Target sequence, bacterial small ribosomal subunit protein bS20: MANIKSQKKRIRQDEKKNLRNKDKKTALRTSIKAILNSESDVEKEQKDTVIKNLDRAYSNGIITKNYRDRNKSRISKL

Starting nanobody (VHH) sequence: ELQLVESGGGLVQAGGSLTVSCAASGFIFSAYNMGWSRQAPGKERELVAAIDIGGSTAYADTVKGRFTISRDNAKNTLYLQMNSLKPEDTAMYYCAAGFLYTRGSLSLDVDYWGQGTQVTVSG

The site was a mostly helical surface of the target, combining nonpolar side chains (L28, I35, V50) with polar and charged ones (S31, Q46, T49, N53, R56). In the starting binder, CDR1 residues I28 and A31 made backbone hydrogen bonds to target Q46 and S31, respectively. CDR3 placed F99 against the nonpolar patch and paired D109 and D111 with target R56 and K52.

Residues are numbered sequentially along each chain, not by an antibody scheme, and all substitutions were in the binder. However plausible, the structures and binding effects described here were computed, not measured.

## Mutant 1: I53T, Y112H

In CDR2, I53 rested against target T30, while Y112 in CDR3 hydrogen-bonded to target T49. The predicted consequence of I53T with Y112H was greatly strengthened binding, and this mutant became the current lead.

T53 only grazed target T30 and S31, and H112 touched T49 without the hydrogen bond. Elsewhere, binder F99, L100 and T102 gained contacts with target T49, R56 and R20, respectively, although F99 left target L28 and I32, and D109 lost its salt bridge. CDR3 may have settled more favorably, but the local contacts did not explain the gain.

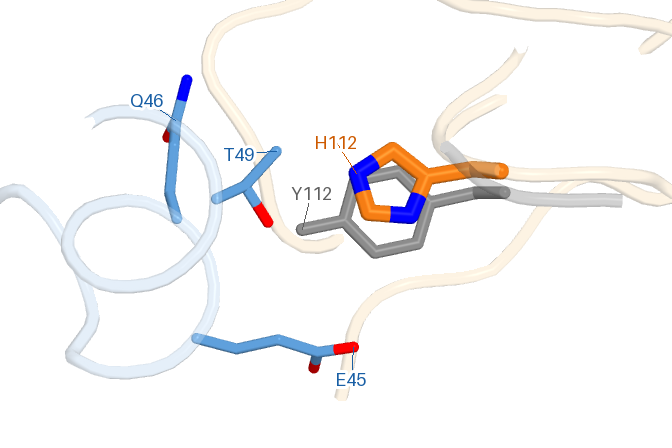
Y112H is shown with the old side chain in gray, the new in orange, and target E45, Q46 and T49 in blue. Throughout, dashed lines are the polar contacts of just the one model drawn; a bond that most other predictions lack is treated as absent in the text.

## Mutant 2: Y101K

Y101 in CDR3 lightly contacted target D23, K24 and A27. Introducing Y101K gave a steep decline in predicted binding. No reliable pose emerged, but a lysine near target K24 may have been repelled, or the ring may have supported the loop.

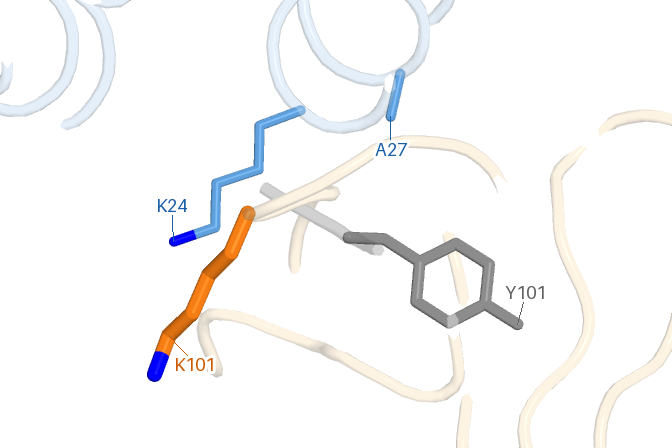
Y101K is overlaid on the earlier pose beside target K24 and A27.

## Mutant 3: T53I

T53I restored isoleucine where the CDR2 threonine skimmed target T30 and S31. The computed verdict was much worse binding, with no dependable pose. This isolated a benefit of T53, at least alongside H112, perhaps because a small polar side chain better suited these hydroxyl-bearing neighbors.

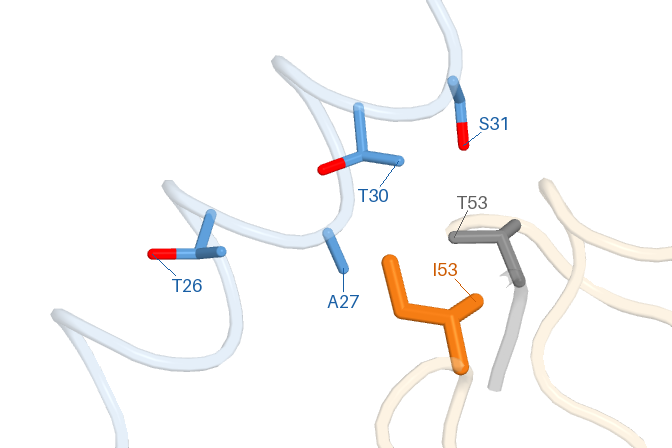
T53I is shown near target T26, A27, T30 and S31.

## Mutant 4: N33M, D111S

N33 in CDR1 brushed target A27 and S31, while D111 formed salt bridges with target K52 and R56 and a hydrogen bond with N53. For this binder, N33M with D111S was predicted to hinder binding severely. The pose was uncertain. Losing the carboxylate was a plausible cause, though the methionine could also have contributed.

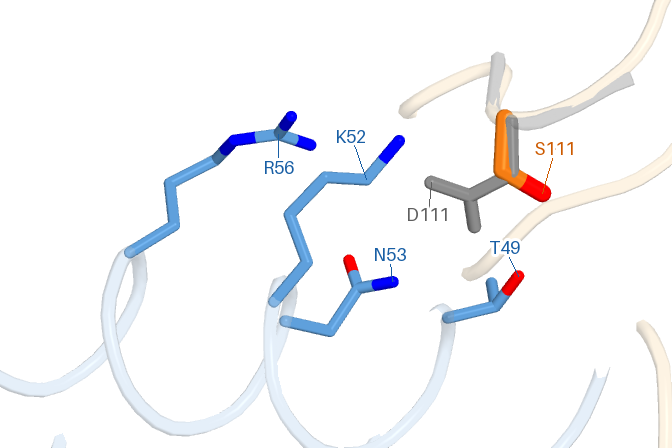
D111S is overlaid on the earlier pose with target T49, K52, N53 and R56.

## Mutant 5: G26E, Y32H, Y101F, T102N

In CDR1, G26 lay at the fringe of target E43, and Y32 at that of Q46 and T49. In CDR3, Y101 grazed target D23, K24 and A27, and T102 sat against R20 and D23. The variant was predicted to bind far worse and could not be placed reliably. Charge repulsion between binder E26 and target E43 was one of several possible causes.

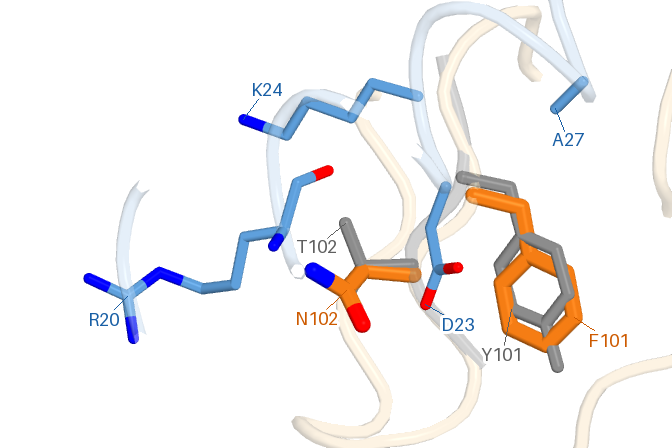
T102N and Y101F are overlaid on the earlier pose near target R20, D23, K24 and A27.

## Mutant 6: I28W, N33L, F99T, R103F

Binder I28 contacted target I35 and Q46, and F99 spanned target S31, I35, T49, V50 and N53. Binder N33 and R103 made only marginal contact. In silico, these substitutions sharply lowered affinity, leaving no credible pose. Threonine probably could not fill the space of the central ring, although its effect was not isolated.

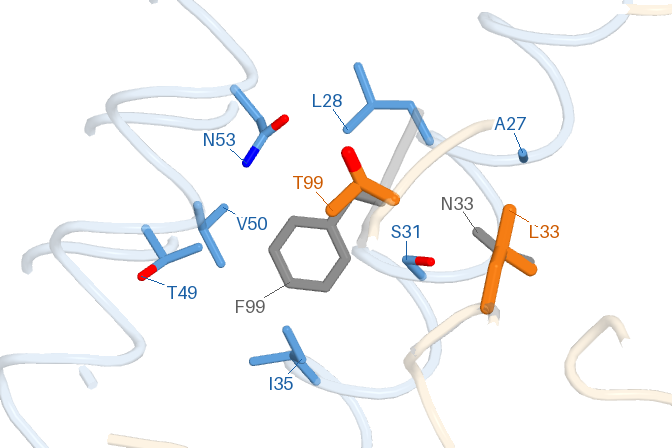
F99T and N33L are overlaid on the earlier pose with target S31, I35, V50 and N53.

## Mutant 7: Y32R, T102P

Binder Y32 skimmed target Q46 and T49, and T102 leaned on target R20 and D23. The expected consequence of Y32R with T102P was greatly weakened binding. The complex was poorly defined. Proline may have distorted CDR3, or arginine may have been a poor replacement for the CDR1 ring.

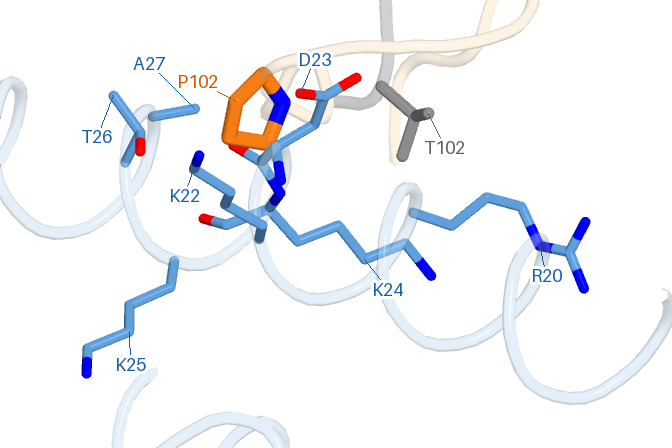
T102P is overlaid on the earlier pose beside target R20, D23 and K24.

## Mutant 8: Y32G, L100Y

L100 in CDR3 lay against target L28 and R56, whereas Y32 was peripheral to target Q46 and T49. Introducing Y32G and L100Y brought a large decline in modelled binding and no trustworthy pose. Tyrosine might have crowded the leucine's site, while glycine might have loosened CDR1.

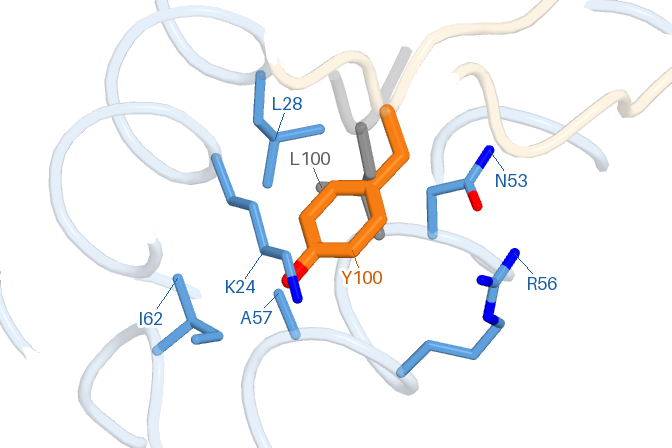
L100Y is shown among target K24, L28, R56 and A57.

## Mutant 9: G104R

G104 in CDR3 scarcely reached target D23. The predicted verdict on G104R was improved binding, and it became the current lead.

R104 formed a salt bridge with target D23 and lay against L19. Binder T102 added a hydrogen bond to target D23 and contact with K24, and F99 regained target L28. Arginine probably suited this spot because its long chain could cover the leucine while its charged tip reached the aspartate.

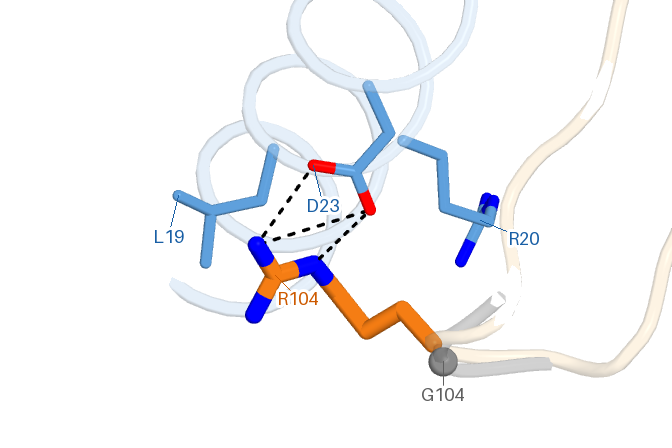
G104R is shown with target L19, R20 and D23.

## Mutant 10: N33S, F99W, T102E, S105N

Binder F99 occupied the nonpolar patch, and T102 hydrogen-bonded to target D23. N33 brushed target A27 and S31, and S105 brushed target R20. For this binder, the substitutions were expected to hinder binding strongly. No clear pose resulted, but tryptophan may have been too large, and glutamate may have repelled target D23.

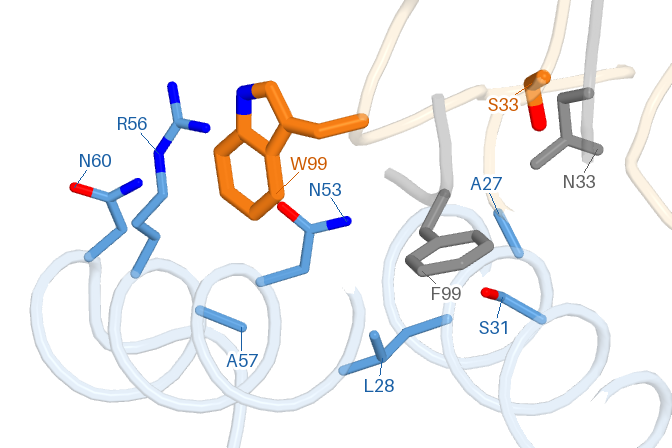
F99W and N33S are shown with target A27, L28, S31, N53 and R56.

## Mutant 11: F99Y, T102S, R103P, H112Y

Within CDR3, F99 covered the nonpolar patch, T102 hydrogen-bonded to target D23, R103 had no consistent partner, and H112 touched target T49. The variant was predicted to bind better and became the current lead.

Y99 retained most of the ring's packing and added a hydrogen bond to target Q46. S102 kept the bond to target D23, against which P103 and R104 now rested. Y112 hydrogen-bonded to target E45 and T49, and Y101 gained a backbone-to-backbone bond with target K24, while I28 lost its packing against Q46. The added hydrogen bonds plausibly helped, but no single substitution could be credited.

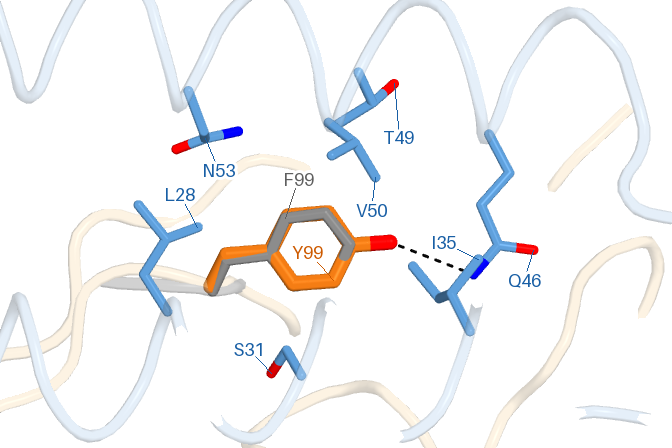
F99Y is shown among target S31, I35, Q46, T49, V50 and N53.

## Mutant 12: N33S, Y101R, S102G, R104Y

Binder Y101 bonded to the backbone of target K24, S102 and R104 both engaged target D23, and N33 remained peripheral. In silico, this combination lowered affinity substantially. No pose was well supported, possibly because both the hydroxyl and the positive charge holding target D23 had been removed.

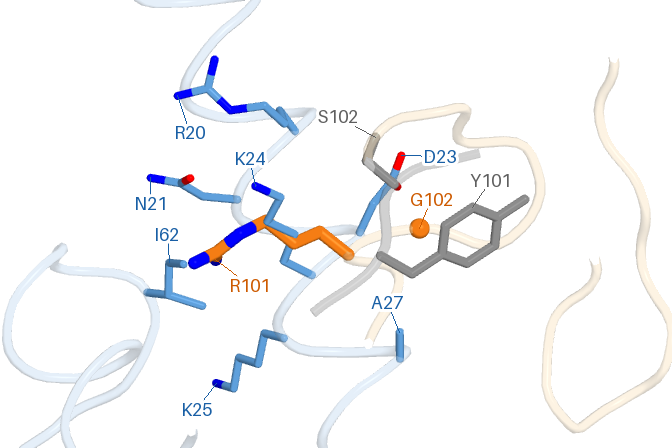
Y101R and S102G are overlaid on the earlier pose near target R20, D23 and K24.

## Mutant 13: D109Y

In the current lead, D109 of CDR3 formed a salt bridge with target K24. The computed consequence of D109Y was much weaker binding. Y109 lay against target R56 instead, Y99 gained target L28, and S102 lost its packing against target R20. The new packing apparently did not compensate for the lost charge pair.

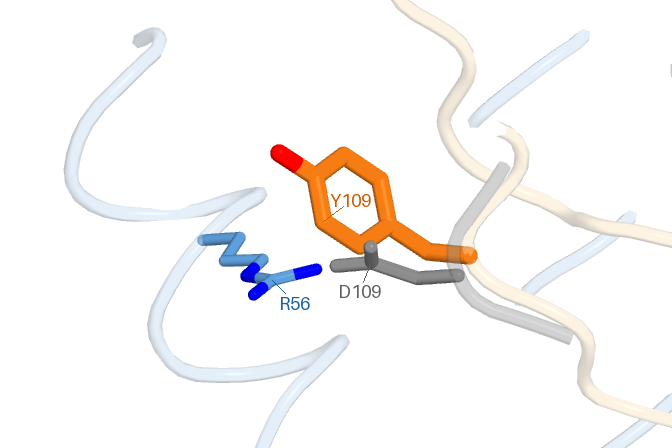
D109Y is shown beside target R56, with the old binder overlaid on the new pose.

## Mutant 14: I28L

I28 in CDR1 touched target S38 and made a backbone hydrogen bond to Q46. Introducing I28L gave essentially no shift in predicted binding, and it was not carried forward. The leucine contacted target I35 instead and kept the backbone bond, suggesting that either aliphatic side chain could serve.

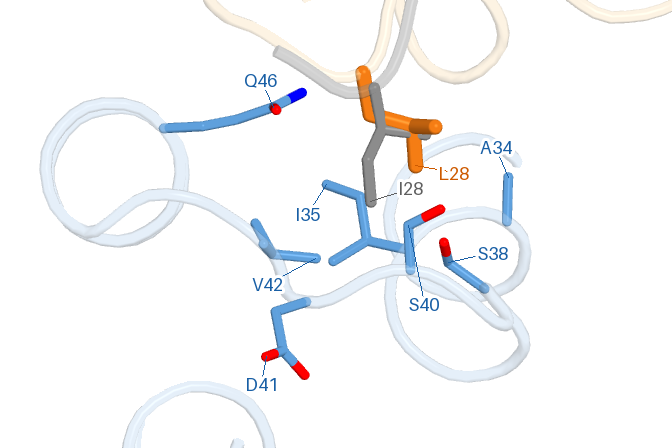
I28L is shown with target I35, S38, V42 and Q46.

## Mutant 15: I28T, R104S

Binder I28 engaged target S38 and Q46, while R104 covered target L19 and paired with D23. The modelled verdict on I28T with R104S was far worse binding, without a reliable pose. Serine could not sustain the salt bridge and threonine offered less nonpolar surface, so either may have been responsible.

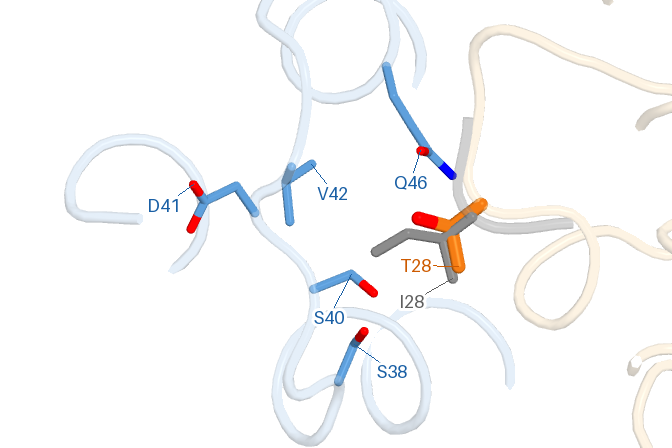
I28T is overlaid on the earlier pose near target S38, V42 and Q46.

## Mutant 16: A31G, T53R, Y99F, S107F

Binder A31 contacted target S31 and I35, and Y99 hydrogen-bonded to target Q46. T53 grazed target T30 and S31, and S107 in CDR3 grazed target K24. For this binder, the set was predicted to hinder binding greatly, and its placement was uncertain. Phenylalanine had served at position 99 in earlier leads, so arginine's bulk or the other changes may have mattered more.

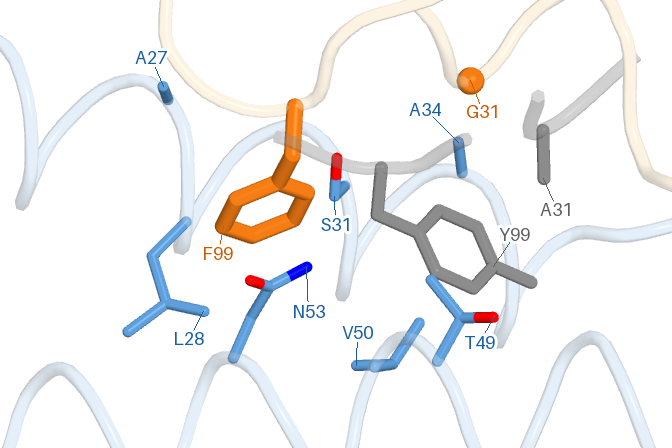
Y99F and A31G are shown with target S31, A34, T49, V50 and N53.

## Mutant 17: A31V, Y32L, Y99F, S102T

Binder A31 sat against target I35, and Y32 skimmed target Q46 and T49. Y99 and S102 hydrogen-bonded to target Q46 and D23, respectively. The variant was expected to bind much worse, and no convincing pose was found. Because F99 and T102 had appeared together in earlier leads, the CDR1 changes were the likelier cause, perhaps through crowding by valine.

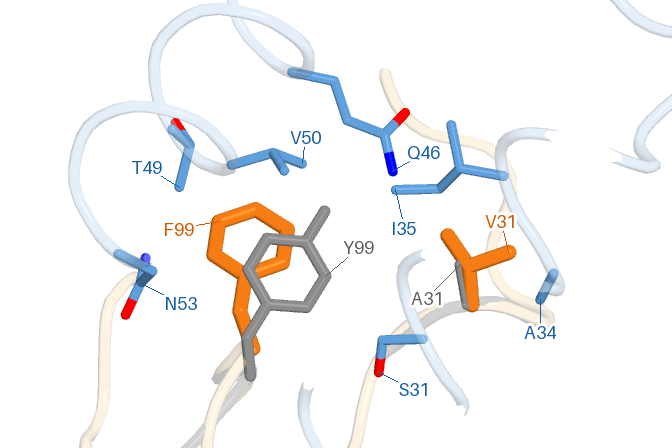
Y99F and A31V are overlaid on the earlier pose with target S31, I35 and Q46.

## Mutant 18: F27L, P103R

F27 in CDR1 rested on target Q46, and P103 on target D23. In silico, F27L with P103R left affinity about unchanged, and the current lead was retained. Both new residues touched those partners only lightly, while I28 regained packing against target Q46. Neither original side chain appeared essential.

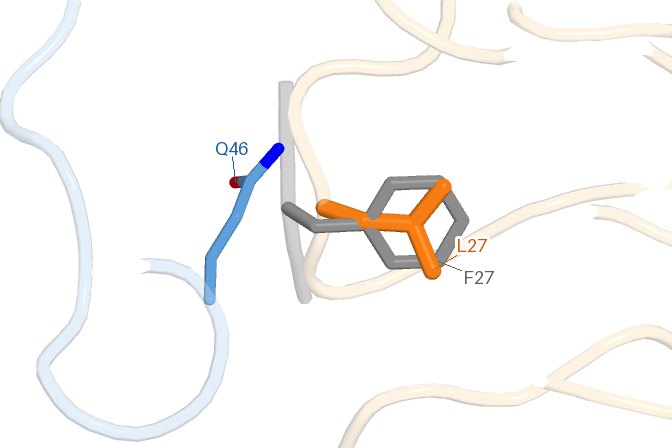
F27L is shown beside target Q46.

## Mutant 19: I28N, R104I, D111Q, Y112L

Binder I28 engaged target S38 and Q46. R104 and D111 formed salt bridges with target D23 and R56, respectively, and Y112 hydrogen-bonded to target E45 and T49. The predicted consequence of replacing all four was severely weakened binding, with no dependable pose. Removing charge pairs in two parts of the interface was a likely contributor.

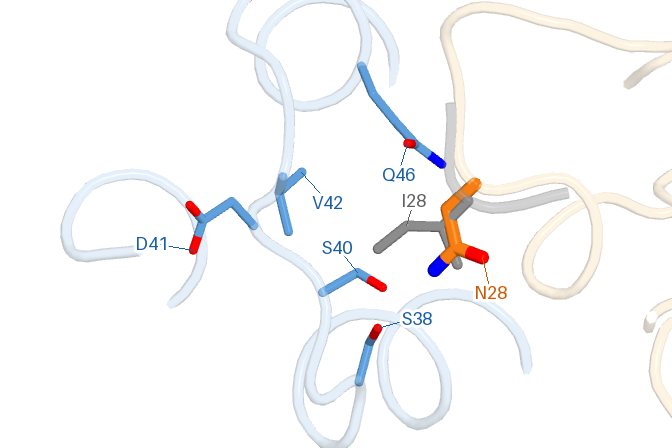
I28N is overlaid on the earlier pose near target S38, V42 and Q46.

## The final design

Mutant 11 was the best design overall and was predicted to bind far better than the start. It carried I53T, F99Y, T102S, R103P and G104R, with position 112 restored to tyrosine.

Final sequence: ELQLVESGGGLVQAGGSLTVSCAASGFIFSAYNMGWSRQAPGKERELVAAIDTGGSTAYADTVKGRFTISRDNAKNTLYLQMNSLKPEDTAMYYCAAGYLYSPRSLSLDVDYWGQGTQVTVSG

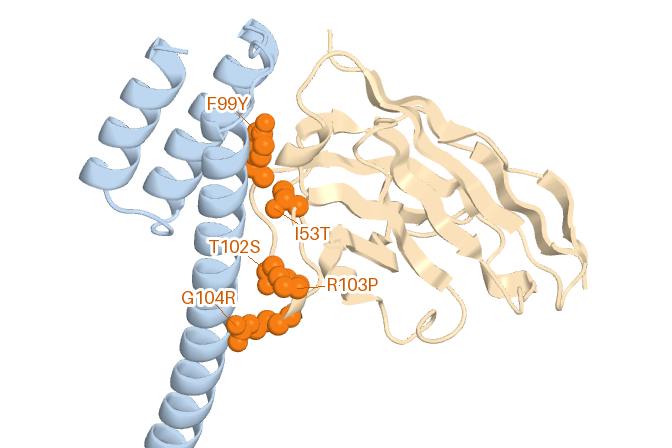
The final complex is shown with the target in pale blue, the binder in pale orange, and side chains differing from the start as orange spheres.

## What the predictions favored

The predictions favored an interface carried mainly by CDR3. At its center, tyrosine or phenylalanine at position 99 covered target I35 and V50, with tyrosine also bonding to Q46, and leucine at 100 lay against target L28 and R56. Complementary polar groups surrounded this core. Arginine at 104 and a small hydroxyl residue at 102 held target D23, aspartates at 109 and 111 paired with target K24 and R56, and tyrosine at 112 reached target E45 and T49. Outside CDR3, the preferred residues were isoleucine or leucine at 28 and alanine at 31, both making backbone hydrogen bonds, and threonine at 53.

Single substitutions gave the clearest support for binder T53, R104 and D109, and argued against lysine at 101. Combined substitutions suggested, less certainly, avoiding a much smaller or larger residue at 99, extra bulk at 31 or 100, replacement of Y32, and loss of the charge at 111. Light contact did not make a position safe to change, since T53I and Y101K each sharply reduced predicted binding.